The target is the ribosomal processing cysteine protease Prp from an unclassified Candidatus Arthromitus.

Target sequence: MINVELIYNEDKLFGFKVYGHSGYDVSGRDIVCAAVSSVTQSVIVGLDKVICNKFYLRIDNKKPLIHVDVSNYNEEDMEKAQILLQTFKYTLKELVDEYKDYVKIEMKEDKKDEI

Starting binder sequence: NSYLKLQFLQAHAGMSGNPEVEALVERLANAKKSERKEILRELIRVAEEHGMTYAAFLAQEILADGADFDPQ

Predicted starting complex, target first:
Amino acid sequence: MINVELIYNEDKLFGFKVYGHSGYDVSGRDIVCAAVSSVTQSVIVGLDKVICNKFYLRIDNKKPLIHVDVSNYNEEDMEKAQILLQTFKYTLKELVDEYKDYVKIEMKEDKKDEI
Amino acid sequence: NSYLKLQFLQAHAGMSGNPEVEALVERLANAKKSERKEILRELIRVAEEHGMTYAAFLAQEILADGADFDPQ
């Protein structure tokens, strides 16, 4: 199963983690894996090329894991990042509705800002 | 440079669980610069044989960029 963790603080998305294996088609015709990968790449490209500001990015190809965090962004860049991150969230929700056994989404509070 | 695209290809291959594609991507990441384009062409062929269209797409993009994926 592919796991998507959406990391939030109050009402804003500060990042995400994507990890695991879909298990939909291990022969490599895994449309779920391709969809998650392309949507995830689109967000990272948007942060890197369109907002064009440094953010936390870790890619561990052995877990596998992709981890993005934009909590360092100022108010202006954070508002731009919300467009990308909210689009990511709603796009992946549509995928989960279609492929519930292969991908899931969880909302996680950012522990750095402990309430 | 295509370093980020290589990282996407590595993560995607890992999520797919396809051992032949994973091995080729690992071999690509560790290859001499002179070997990169040949390995990319093999990866494209193998990924297409497995119906891994996104892996083939990423490999084609890296090849088009001149296989320049050294860390910056």

Every structure and binding outcome described here is a computed prediction, not a measurement.

## Step 1: Positions 7, 15 and 51

The binder replacements Q7I, M15V and G51D give a far lower predicted affinity than the starting design, our first template. In the template, Q7 and M15 of helix 1 rest against the target's I59 and P64, while loop residue G51 grazes its G28 and R29. The variant yields no reliable pose, so the loss cannot be traced to a particular contact.

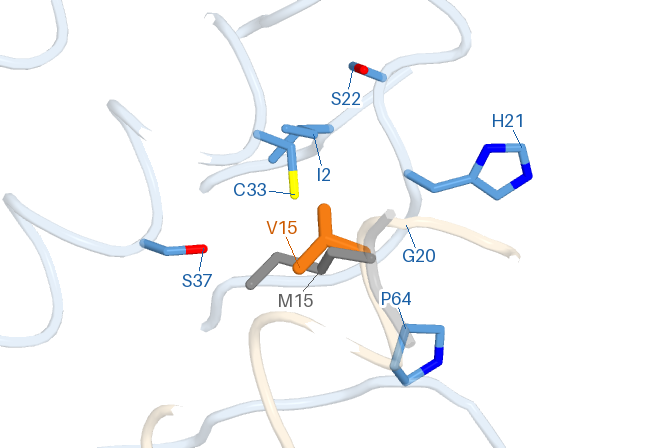
M15V near target H21, S22 and P64, with the old side chain gray, the new one orange and target residues blue. These views use one predicted model apiece and draw its polar contacts as dashes; the text goes by what most predictions agree on, which may be fewer bonds.

## Step 2: Positions 49 and 52

With E49P and M52K, predicted affinity is about the same, and the template stays. Position 49, in helix 3, makes no lasting contact either way. K52 gives up the methionine's loop contact with target G28, but binder T53 takes it over and binder H50 meets target R29, which may compensate.

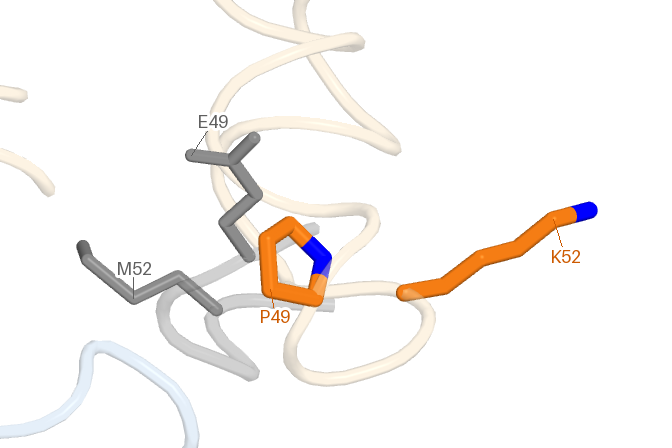
M52K and E49P, with the old binder laid onto the new pose and no target residue close enough to draw.

## Step 3: Positions 6 and 14

L6F and G14A, both in helix 1, leave predicted affinity essentially unchanged. Neither leucine nor phenylalanine at position 6 engages the target. A14 keeps the backbone hydrogen bond to target H21 and adds packing on P64, but the pair brings no net benefit and is not kept.

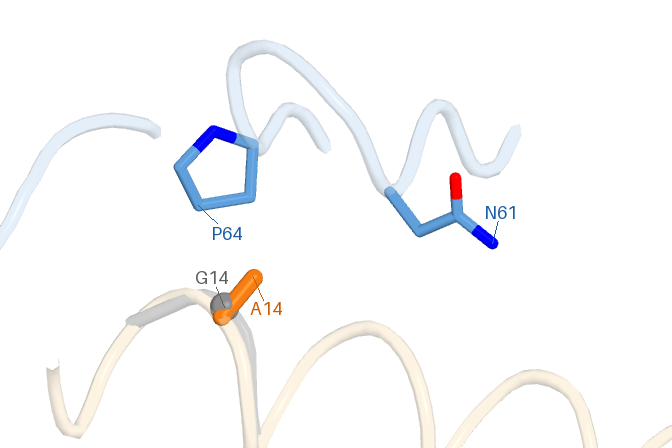
G14A beside target N61 and P64.

## Step 4: Positions 11 and 14

Combining A11V with G14A makes predicted affinity much higher. Where A11 touches only the target's I66, the branched valine reaches both I59 and I66, plausibly filling space between these hydrophobic strand residues. A14 again meets target P64, and binder M15 gains target V18 and I66. Step 3 hints that valine matters more, but it is not tested alone. Both replacements enter the template.

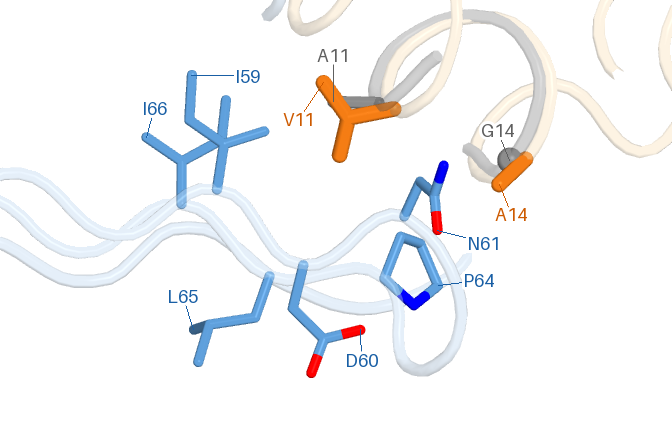
A11V and G14A with target I59, P64, I66 and their neighbors.

## Step 5: Positions 8 and 52

Predicted affinity is lower with F8H and M52I. In helix 1, F8 lies against target Q41, I44 and I59. The more polar histidine keeps Q41 and hydrogen-bonds to S38 but leaves both isoleucines, while I52 only brushes target G28. The binder shifts, gaining hydrogen bonds to Q41 and losing contacts with N61 and P64. The new polar bonds apparently do not repay the lost packing, and the template stands.

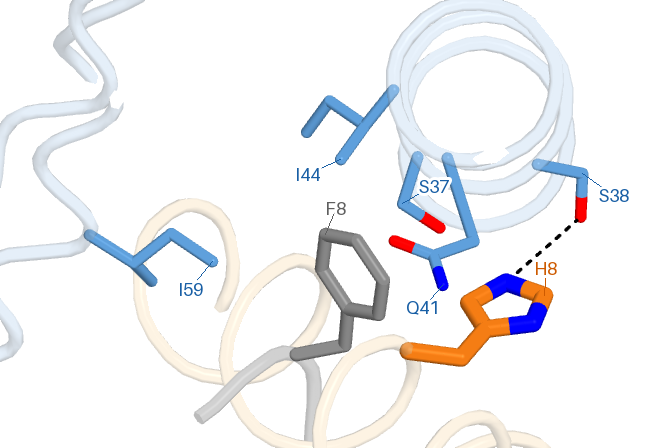
F8H among target S38, Q41, I44 and I59.

## Step 6: Positions 16 and 18

S16V and N18D together yield a higher predicted affinity. S16, in helix 1, scarcely reaches target C33, whereas valine offers it a nonpolar surface to pack against. In the following loop, D18 trades the asparagine's glancing contacts with target S27 and G28 for packing on Y24. Binder Y54 also settles against target Q41. Either replacement could be responsible, and both join the template.

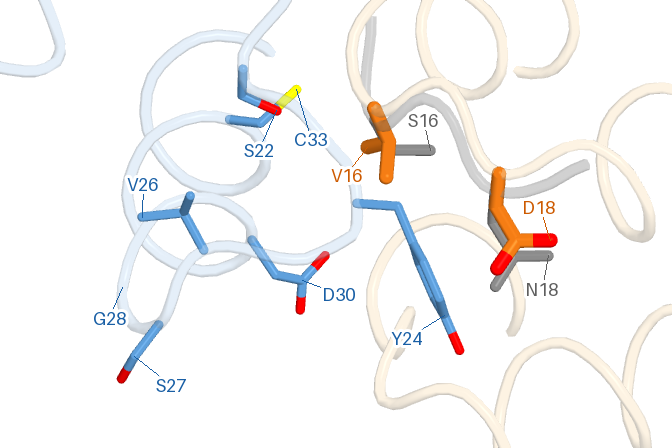
S16V and N18D near target Y24, S27, G28 and C33.

## Step 7: Positions 47 and 67

The pair A47L and A67G lowers predicted affinity and is dropped. Neither position, in helix 3 and a loop respectively, holds a contact with the target before or after. Binder M52 even picks up packing on target G28, so the contacts do not explain the decline.

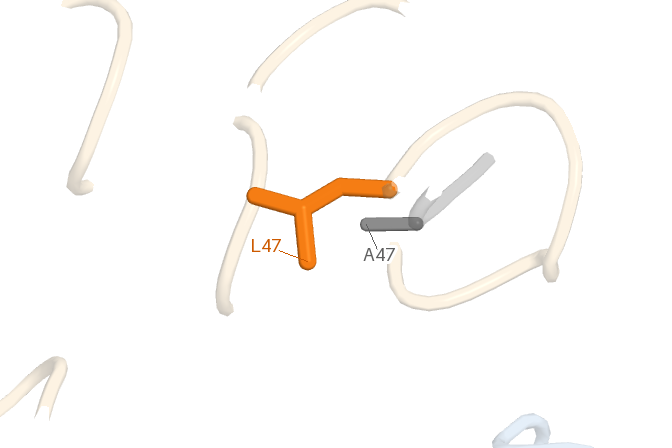
A47L, with no target residue close enough to draw.

## Step 8: Positions 6, 8 and 50

Predicted affinity is far lower after L6F, F8L and H50K, so the template is retained. F6 stays off the interface, and K50, in helix 3, loses the histidine's faint contact with target Y24. L8 keeps target Q41 and I59 but yields I44 to binder L4, and binder Y54 stops packing on Q41. Leucine may be too small to replace the aromatic ring, although its effect is not isolated.

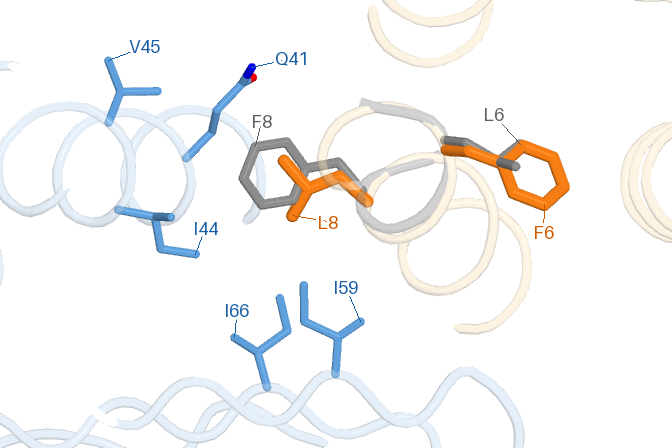
F8L and L6F with target Q41, I44 and I59.

## Step 9: Positions 10 and 58

Q10T with L58Y also gives a much lower predicted affinity, and neither is kept. T10, in helix 1, touches target N61 as glutamine does. In helix 4, L58 only skims target Q41, whereas tyrosine packs against it and forms a hydrogen bond. Binder Y54 loses its own packing there, so the two rings may compete for room.

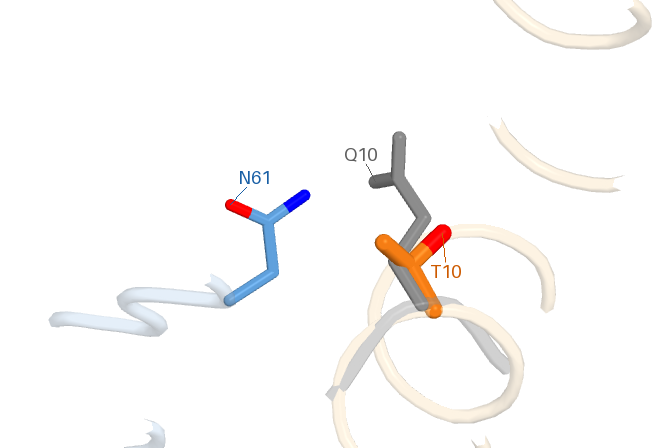
Q10T beside target N61.

## Step 10: Positions 50, 54 and 60

When H50K, Y54H and Q60R are made together, predicted affinity is higher. In helix 4, H54 preserves the tyrosine's hydrogen bond to target Q41 and its packing on A34 and S38, though it no longer packs on S37 or Q41. A compact polar ring seems sufficient here. K50 lightly touches the target's S27 to R29 loop, and R60 has no steady partner. Binder M52 packs on target G28, while binder M15 loses a backbone hydrogen bond to target S22. These mixed changes do not clearly explain the gain. All three replacements pass into the template.

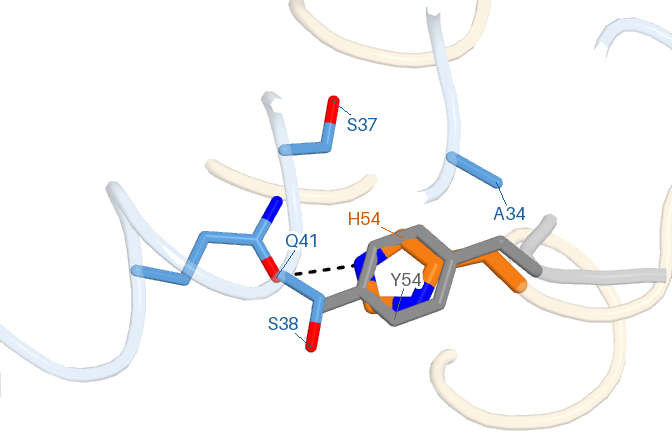
Y54H facing target A34, S37, S38 and Q41.

## Step 11: Positions 7 and 52

Q7V and M52F send predicted affinity much lower and are discarded. V7 contacts target I44 and L57 instead of I59, and F52 spreads over target S27 and G28. The whole binder moves: F8 leaves target I44 and I59, and Q10 leaves target N61. The new contacts probably cost helix 1 its better seating.

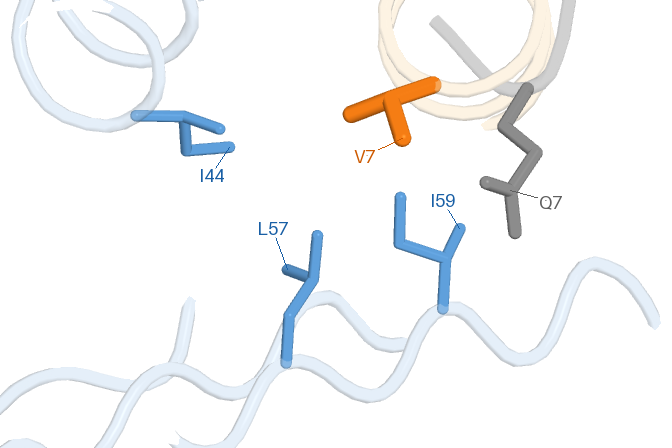
Q7V with target I44, L57 and I59.

## Step 12: Positions 7, 10 and 51

A lower predicted affinity follows Q7L, Q10M and G51T, leaving the template in place. L7 and M10 keep the glutamines' target partners, I59 and N61, so their added hydrophobicity wins no new ones. T51 loses a marginal contact with target R29. The contacts say little about the loss, though the binder's loop may need the backbone freedom of glycine.

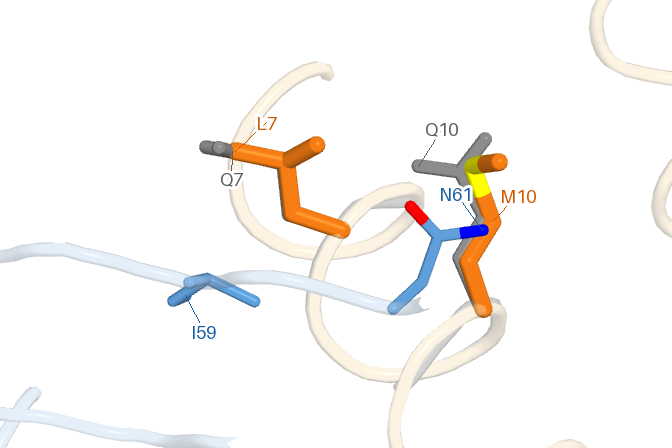
Q7L and Q10M next to target I59 and N61.

## Step 13: Positions 8, 50 and 51

For F8Q, K50H and G51E, predicted affinity is far lower, and the template is unchanged. No dependable pose emerges. The variant removes the ring that covers target I44 and I59 and alters two residues bordering the target's G28 and R29. Glutamine is plausibly a poor match for the isoleucines, but the three effects cannot be separated.

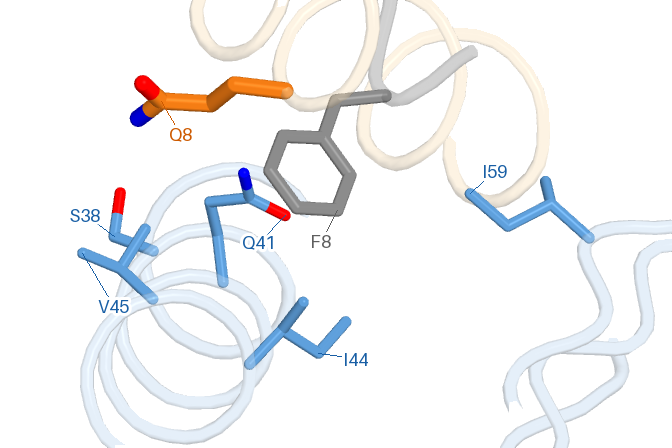
F8Q near target Q41, I44 and I59.

## Step 14: Positions 10 and 11

Q10M and V11I result in lower predicted affinity and are set aside. M10 still meets target N61. I11 keeps the valine's contacts with target I59 and I66 and extends to N61, P64 and L65. More contact need not mean a better fit: isoleucine may crowd the site, or methionine, present in step 12 too, may be at fault.

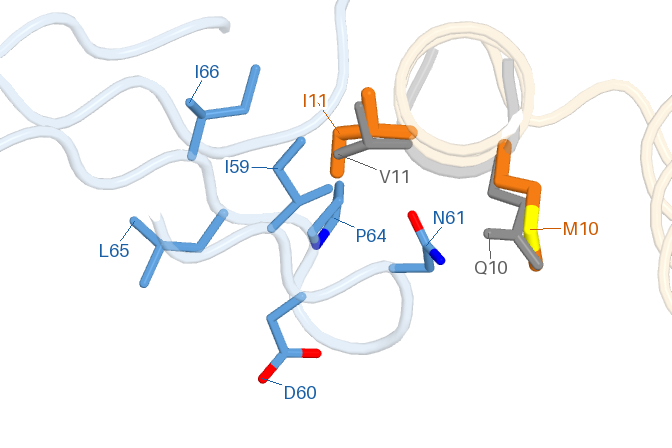
V11I and Q10M with target I59, N61, P64, L65 and I66.

## Step 15: Positions 10, 11 and 58

Predicted affinity is much lower with Q10V, V11T and L58F, so none is adopted. The variant cannot be placed with confidence, and any explanation is tentative. Threonine resembles valine in shape but could bring a hydroxyl against target I59 and I66. The side chain facing target N61 also shortens, and a ring again appears at position 58, near target Q41.

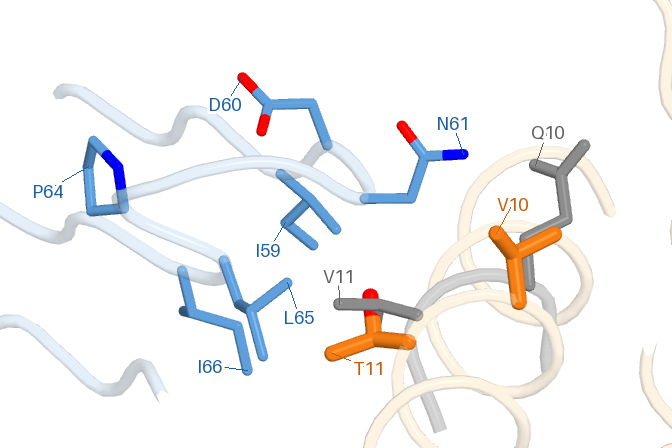
V11T and Q10V near target I59, N61 and I66.

## Step 16: Positions 8, 12 and 51

F8D, H12R and G51V lead to a far lower predicted affinity, again without a trustworthy pose, and are rejected. In the template, H12 of helix 1 packs on target C33 and S37 and hydrogen-bonds to S37, a fit that the longer arginine may not reproduce. Aspartate replaces the hydrophobic F8 with a charge, and valine restricts the loop at position 51. Any of these could contribute.

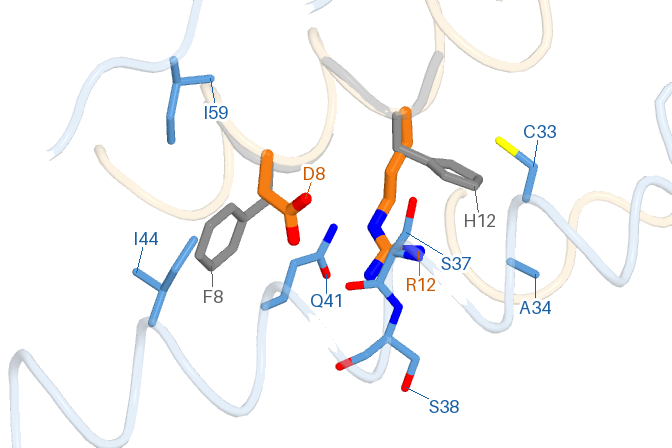
H12R and F8D, laid onto the earlier design's pose, with target C33, S37, Q41, I44 and I59.

## What the target asks of a binder

The best design is the template from step 10, carrying A11V, G14A, S16V, N18D, H50K, Y54H and Q60R. Its interface is confidently modelled, and its predicted affinity is far higher than that of the starting design.

Final binder sequence: NSYLKLQFLQVHAAMVGDPEVEALVERLANAKKSERKEILRELIRVAEEKGMTHAAFLAREILADGADFDPQ

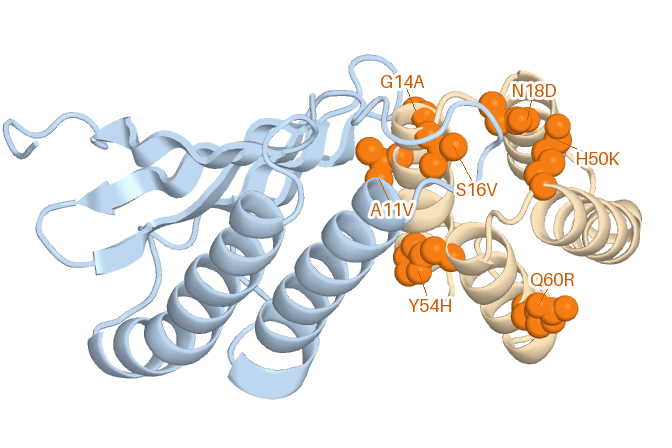
The final complex, with the target pale blue, the binder pale orange and side chains that differ from the start as orange spheres.

The predictions favor an interface carried mainly by the binder's helix 1. It presents the aromatic F8 to target Q41, I44 and I59, the compact nonpolar V11 to I59 and I66, and the flexible M15 to V18, P64 and I66. The small A14 and V16 fit against target P64 and C33, and the glutamines at 7 and 10 lie along I59 and N61. Hydrogen bonds link binder H12 to target S37, the A14 backbone to H21, and H54 of helix 4 to Q41, while binder M52 rests on target G28.

Predicted affinity is lower in every variant that replaces F8, Q7, Q10 or G51, puts isoleucine or threonine at position 11, or adds a ring at position 58. Because these replacements come in combinations, they are cautions rather than individual verdicts. Overall, the models favor snug nonpolar packing on the target's isoleucines and disfavor new contacts that unseat helix 1.